A protein surface that sets an exposed β-strand beside a helix poses two chemical problems at once. The strand's backbone wants hydrogen-bond partners, while the nonpolar side chains next to it want shelter from water, and a binder has to serve both among a scattering of charged residues. Such is the site on this DUF1257 domain-containing protein from Thermodesulfobacteriota.

The target sequence: MSHFSRLKTRIVDLLFLKRALADMELEVVEGRAKIRGYLGRKMTVDLKVRTPDGYDIGFIKNGDTYEVVADWDMVRAFSQEAFVKEVTRRYAYHVVKDQLEGQEFQVVEEQRQGETVSLTLRRM

The starting design, a 68-residue minibinder: MKFKLRMNNSNDEEYRREYLESVEELRRLIKETTEEQRERRESLKIALEIAEEAKEIFGVYLIVEILD

Co-folded model of the target and the binder:
Amino acid sequence: MSHFSRLKTRIVDLLFLKRALADMELEVVEGRAKIRGYLGRKMTVDLKVRTPDGYDIGFIKNGDTYEVVADWDMVRAFSQEAFVKEVTRRYAYHVVKDQLEGQEFQVVEEQRQGETVSLTLRRM
Amino acid sequence: MKFKLRMNNSNDEEYRREYLESVEELRRLIKETTEEQRERRESLKIALEIAEEAKEIFGVYLIVEILD
């Protein structure tokens, strides 16, 4: 019954993915690593996110995008939906900030209050 | 031009309505620019495009407030 599940994402850029995971205060192991599933099953991933319960979450680059993979029945820190939604939101924040800075907007203030992130920008 | 972006994980109806209102305001402000306000118009279009793309690509509602 319990097994690894792979989900395609819109995540492309490893640097922004790592920043998103750092914003979530998650411990990340980069490089070829193994995640654990039910009955000690293993899967090799390109990036591993440690969880408190030892059933970790992985990312595998497939083509241009990352797939998120875990044995979600065993992962207690997050549901699949909650994890993907949060990492995607934090990833999108970094993409947007980079795009605006590349279009000559300057960040003049950044605030984080709970789940809300605010940027104030000025174009020169 | 100066503006503020914000986002959170809210999916409630008030938050989505606020997003739609901000997009509509951006479109109105773009239409109100004169020919001589080319840089203001360009900046507003960039802000609108970013908000629309974040929703389309990532399902993230960026709420934009013009401050200038």

All structures and binding effects here are model predictions, not experimental findings.

The binder pairs its first strand with the target's strand from V117 to R123, and lays its second helix across the target's helix and F105. Mutations are always in the binder; R10 and all residues numbered above 68 belong to the target. Each variant is built on and compared with the template, the best design so far.

Is the R6K and I57Y variant a tighter or a looser binder than the template? Looser, by prediction. On the binder's first strand, lysine rests against target S118 just as arginine did. On the helix, tyrosine keeps the backbone hydrogen bond to target R10. With both contacts preserved, the cause of the decline is unclear.

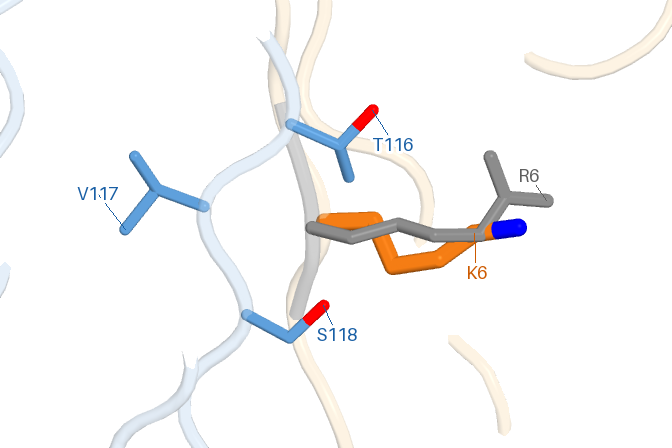
R6K near target T116, V117 and S118, with the old side chain in gray, the new one in orange and target residues in blue. Each close-up shows one of several predicted models, with close polar atoms joined by dashes; only those that persist from model to model count as bonds in the text.

Does pairing I57Y with V60I improve binding, or is it a liability? Neither; the prediction is about neutral. Y57 again bonds to target R10 through its backbone, and the slightly larger isoleucine in the loop touches R89 as valine did. Since tyrosine is tolerated here, suspicion for the previous result shifts toward R6K.

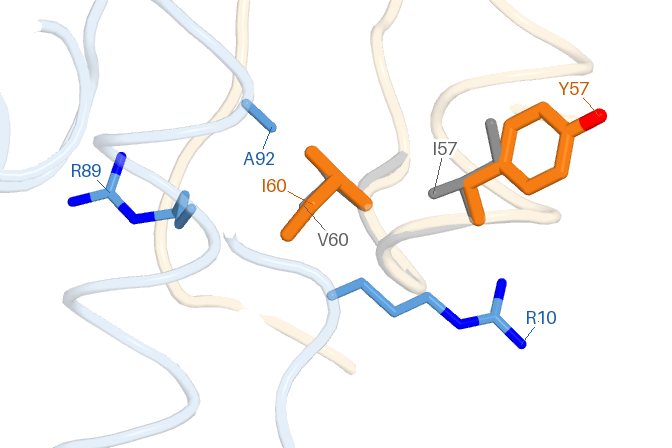
V60I and I57Y with target R10, R89 and A92.

Do M1K and E42K leave binding better or worse? It is predicted to be about equal. Residue 1 pairs with target R123 through its backbone, which lysine can do too. E42K replaces a salt bridge to R123 with a like charge, but binder E39 forms a bridge in its place, which may cushion the loss.

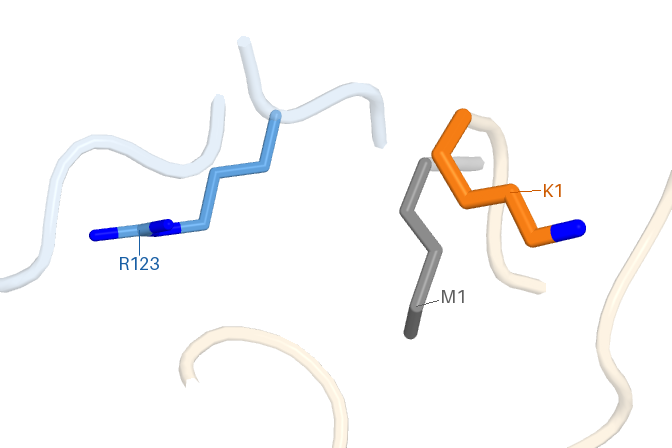
M1K beside target R123.

Is the interaction likely to be reinforced by N11Q and I50L? No, it is likely undermined. Loop residue 11 only grazes target K85 either way. On the helix, I50 fits against V96, Q99 and L100, whereas leucine loses V96. The two side chains are isomers, so if this mutation is responsible, shape matters as well as hydrophobicity.

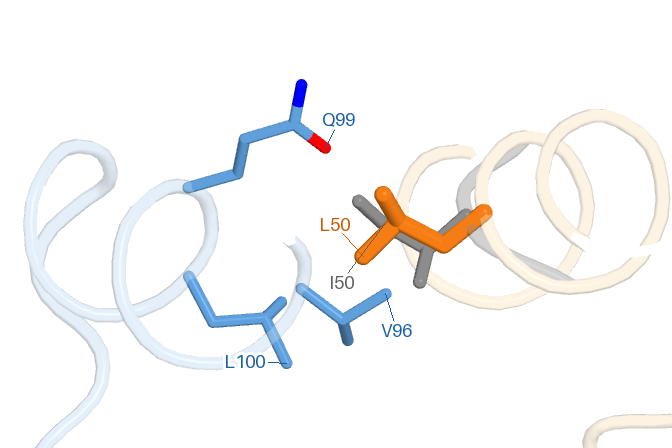
I50L against target V96, Q99 and L100.

Do M7E and E42Y make a tighter or a looser binder? Far looser, the model predicts. Glutamate keeps the strand pairing with target V117 and gains a salt bridge to R89, but gives up methionine's contact with Y93. Y42 trades its bridge to R123 for a hydrogen bond to Q103. A plausible cost is placing a carboxylate, which is hard to strip of water, where a nonpolar chain met an aromatic ring.

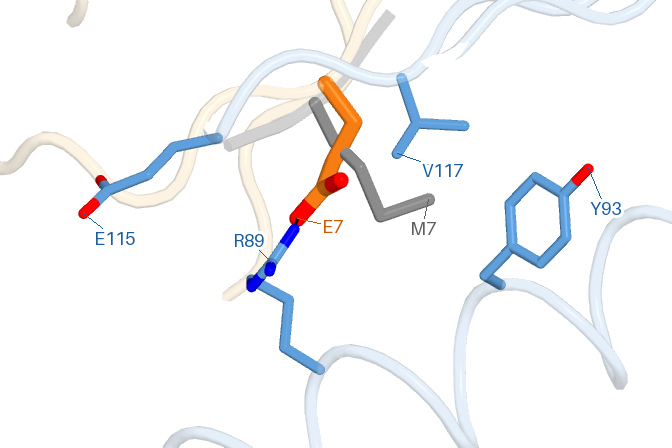
M7E among target R89, Y93, E115 and V117.

Are K4R and S10T a help or a liability? A help, with improved predicted binding. K4 hardly reaches the target strand, while arginine lies against S118 and hydrogen bonds to T120, a hydroxyl well suited to its guanidinium group. Binder loop residue 10 has no lasting contact before or after. Arginine offers the more visible explanation, though the two are not tested apart. Both mutations enter the template.

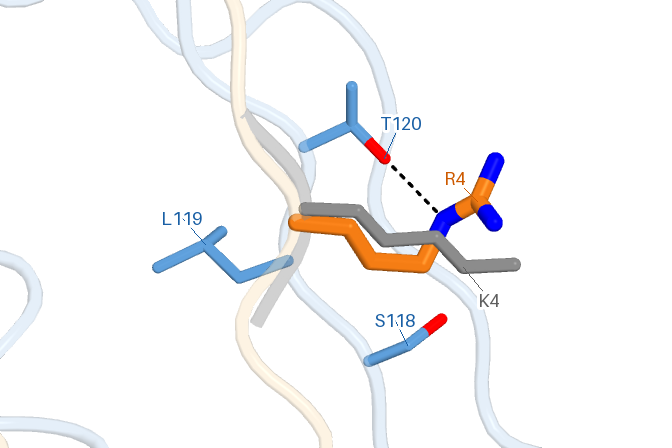
K4R across from target S118, L119 and T120.

Is binding better or worse with R4T and I46Q? Worse, as modelled. Threonine touches target T120 but loses arginine's hydrogen bond and its contact with S118. On the helix, I46 sits against Q103 and F105; glutamine keeps F105 and hydrogen bonds to R123. That bond may be poor payment for putting a polar amide beside a phenyl ring.

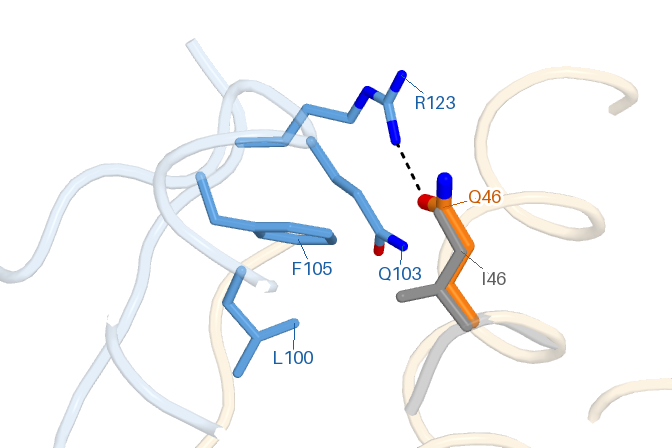
I46Q with target L100, Q103, F105 and R123.

Are F3V and R6P likely to strengthen the interaction? No, they likely weaken it, and the binder shifts. F3 reaches target L100, F105 and L121; valine retains only L121, and its backbone partner slips from L121 to L119. P6 leaves T116 and accepts a backbone hydrogen bond from R89. Proline fits poorly in strands and valine fills less space, so either could upset the pairing.

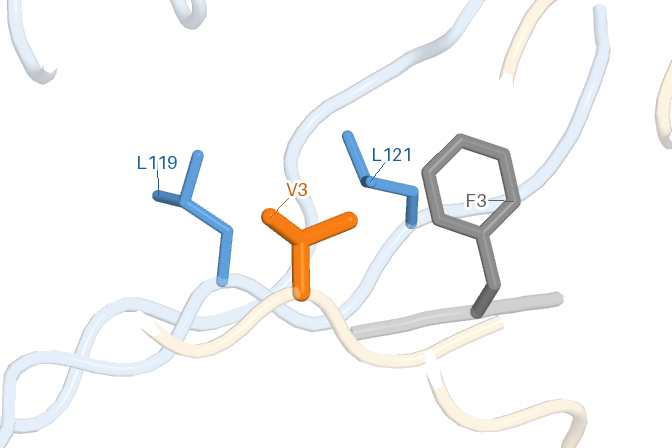
F3V near target L119 and L121, with the old binder laid onto the new pose.

Is the N8S and A47L variant tighter or looser? Tighter, by prediction. At the end of the binder's strand, serine keeps asparagine's contact with target T116 and adds a hydrogen bond to the backbone of E115. On the helix, leucine reaches F105, which alanine was too short to touch steadily. Either could help, even though binder F3 loses side-chain contact with L100 and L121. Both mutations join the template.

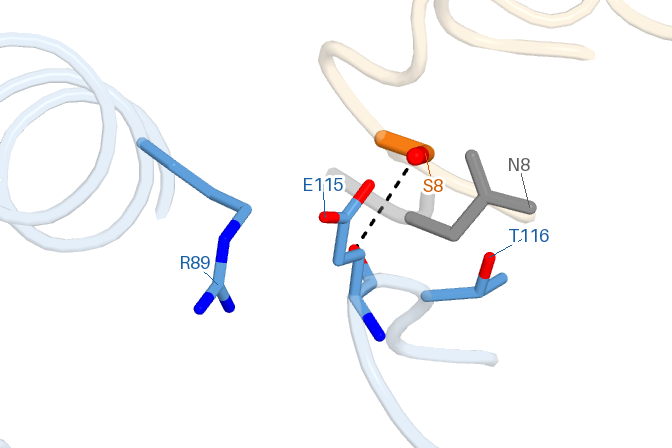
N8S with target R89, E115 and T116.

Do R4N and L62H improve binding or hinder it? They are predicted to hinder it. R4 only skims the target strand in this template, and asparagine hydrogen bonds to S118, T120 and the L119 backbone. Histidine, on the binder's second strand, still meets V96 but is more polar than leucine. Nonpolar contacts slip elsewhere, including binder L47 with target F105, and may outweigh the new bonds.

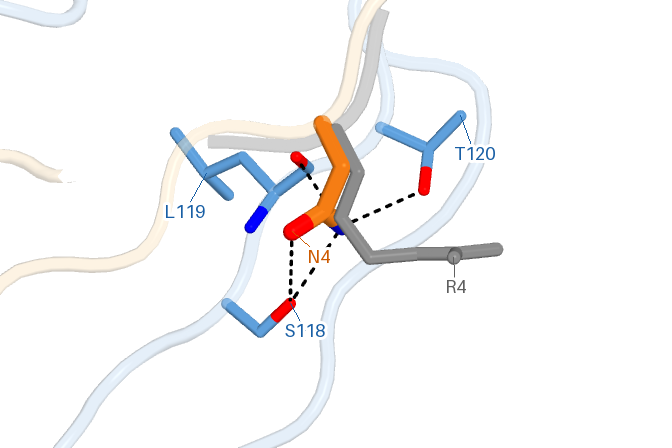
R4N facing target S118, L119 and T120.

Do I57L and F58A leave the binder better or worse off? Worse, in the model. F58 spreads over target R10, T88, Y91, A92 and V95, while alanine just brushes T88 and A92. L57 also draws back from R10. Removing the ring leaves a broad patch uncovered, which is the likelier cause.

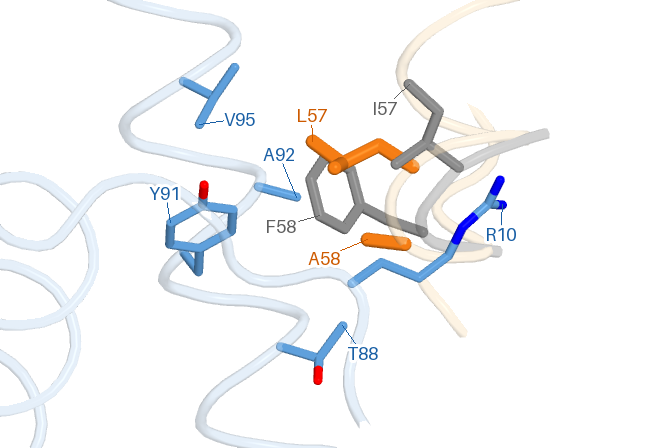
F58A and I57L with target R10, T88, Y91, A92 and V95.

Is the interaction likely to be reinforced by E42K and L47Y? No, it is likely undermined severely. K42 again puts a positive charge by target R123, with binder E39 taking over the salt bridge. Tyrosine loses leucine's contact with F105 and finds no stable replacement. Because E42K was tolerated earlier, the bulkier, more polar Y47 is the main suspect, although the template has since changed.

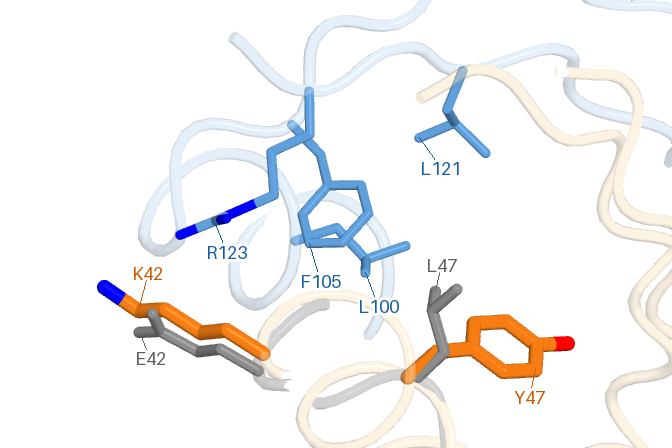
L47Y and E42K near target L100, F105, L121 and R123.

Do E42L and L62N tighten or loosen binding? Neither; predicted affinity roughly matches the template. Leucine lies against target R123, whose salt bridge passes once more to binder E39. Asparagine largely lets go of V96. Neither the bridge from position 42 nor leucine at 62 appears essential.

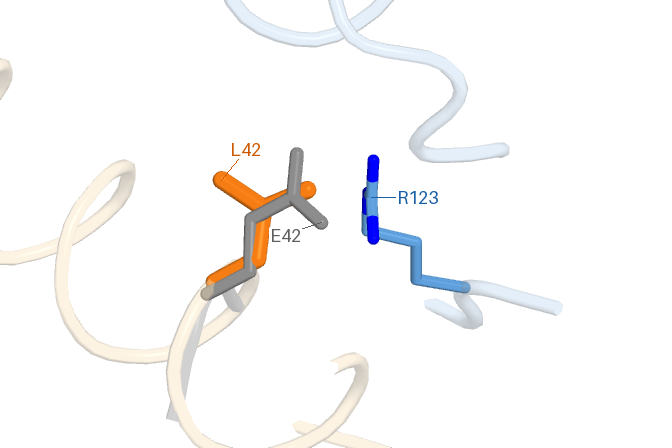
E42L beside target R123.

Are N9Y and E53H an improvement or a liability? A predicted liability. Loop residue N9 hydrogen bonds with target K85; tyrosine abandons it for R89, R90, E115 and V117. On the helix, histidine loses glutamate's hydrogen bond to Q99. The ring's wider reach apparently fails to repay the lost polar contacts.

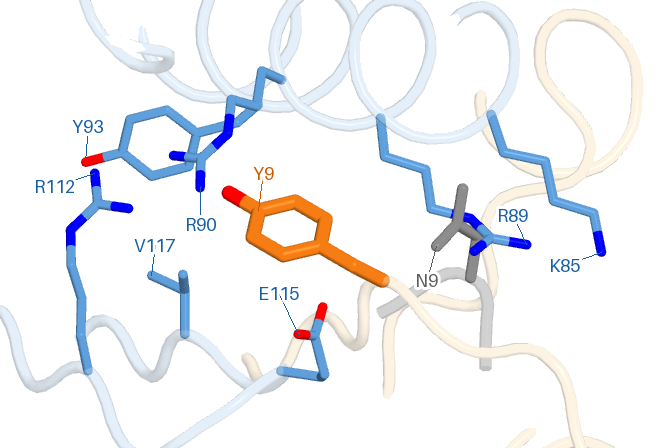
N9Y among target K85, R89, R90, Y93, R112, E115 and V117.

Is binding better or worse with R4Q and L62E? Much worse, by prediction. Glutamine skims the target strand as arginine did, and glutamate still touches V96, so the contacts alone do not explain it. Since neutral asparagine was tolerated at 62, the cost may come from holding a full charge against a nonpolar valine.

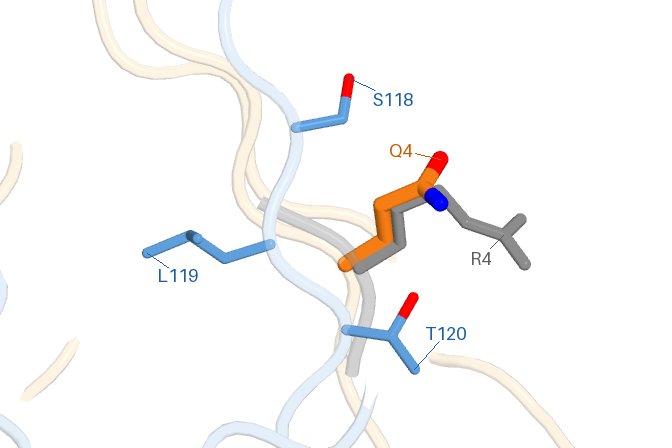
R4Q opposite target S118, L119 and T120.

Are K2Q and R6A likely to reinforce the interaction? No, they likely weaken it greatly. Q2 gains a contact with target T120 that lysine lacks in this template. Alanine, however, cannot span T116 and S118 as R6 does, and binder S8 and N9 lose their bonds to the backbones of E115 and K85. The arginine may help steady this end of the strand.

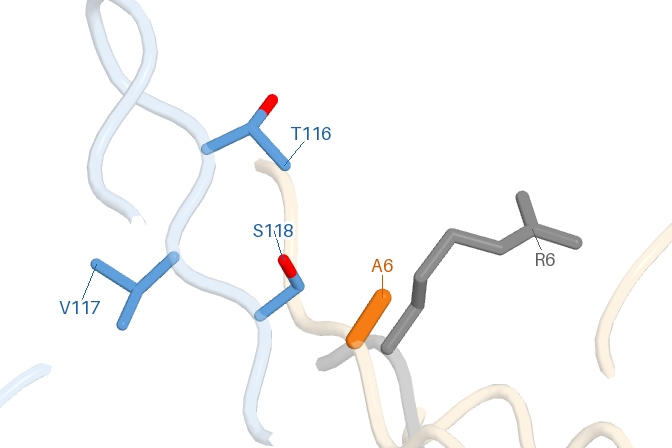
R6A with target T116, V117 and S118.

Is the K2R and R4I variant tighter or looser? Neither; its computed affinity is about the same. R2 settles against target R122, which lysine scarcely touched, and isoleucine stays as loosely engaged with the target strand as R4. Arginine therefore seems dispensable at position 4 in this template, unless R2 is compensating.

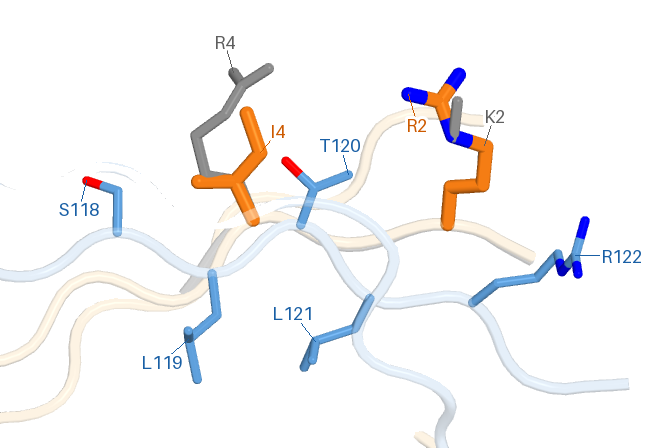
K2R and R4I along the target strand from S118 to R122.

Do M7R and F58L help binding or harm it? They are predicted to harm it badly. M7 nestles against target Y93 and V96. Arginine keeps Y93 but loses V96, and brings its charge near R89, R90 and R112, where repulsion is plausible. L58 meanwhile gives up the ring's contacts with T88 and V95.

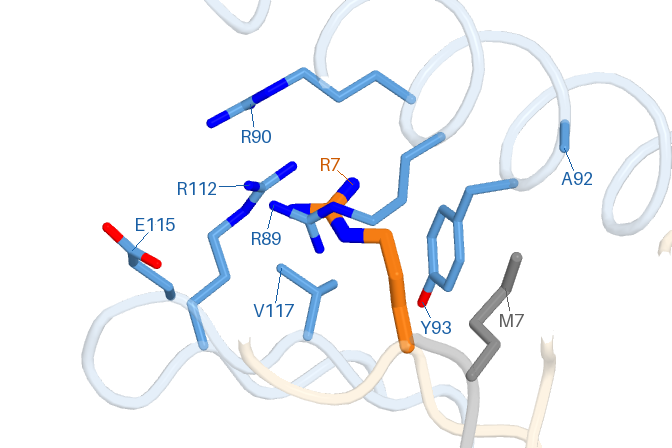
M7R surrounded by target R89, R90, A92, Y93, R112, E115 and V117.

Do L5M and F58L leave binding better or worse? Worse, as modelled. Methionine extends L5's contact with target L121 to V96, L100 and L119, but L58 covers only A92 and V95, and binder M7 loses its backbone pairing with V117. The decline is milder than when F58L came with M7R, consistent with an added penalty for arginine at 7.

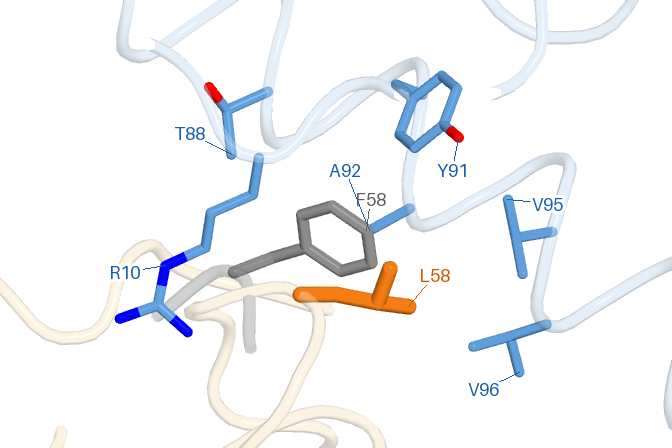
F58L over target R10, T88, Y91, A92, V95 and V96.

The best design overall carries K4R, N8S, S10T and A47L. It is predicted to bind far better than the start, and its interface is modelled with confidence.

Its sequence: MKFRLRMSNTNDEEYRREYLESVEELRRLIKETTEEQRERRESLKILLEIAEEAKEIFGVYLIVEILD

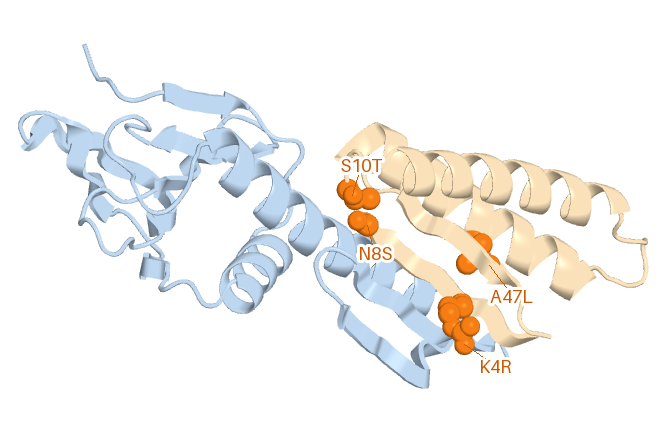
The final complex, with the target in pale blue, the binder in pale orange and side chains that differ from the start as orange spheres.

What does this target want? With the caution that mutations were tested in pairs, the predictions favor an unbroken binder strand whose positions 1, 3, 5 and 7 pair with target R123, L121, L119 and V117. They favor nonpolar side chains along it, with F3 by F105, L5 by L121 and M7 by Y93 and V96. Arginine is preferred at 6, and small polar residues at 8 and 9 to bond with the backbones of E115 and K85.

On the binder's helix, the predictions favor aliphatic I46 and L47 around target F105, isoleucine at 50 against V96 and L100, and an aromatic ring at 58 over the patch from T88 to V95. E53 supplies a hydrogen bond to Q99. Positions 1, 4 and 42 allow some freedom of side chain. The changes to avoid are either charge at 7, an acid at 62, proline in the pairing strand, tyrosine at 47 and smaller residues at 3, 6 or 58. New hydrogen bonds and salt bridges are not predicted to pay when they come at the expense of nonpolar contact.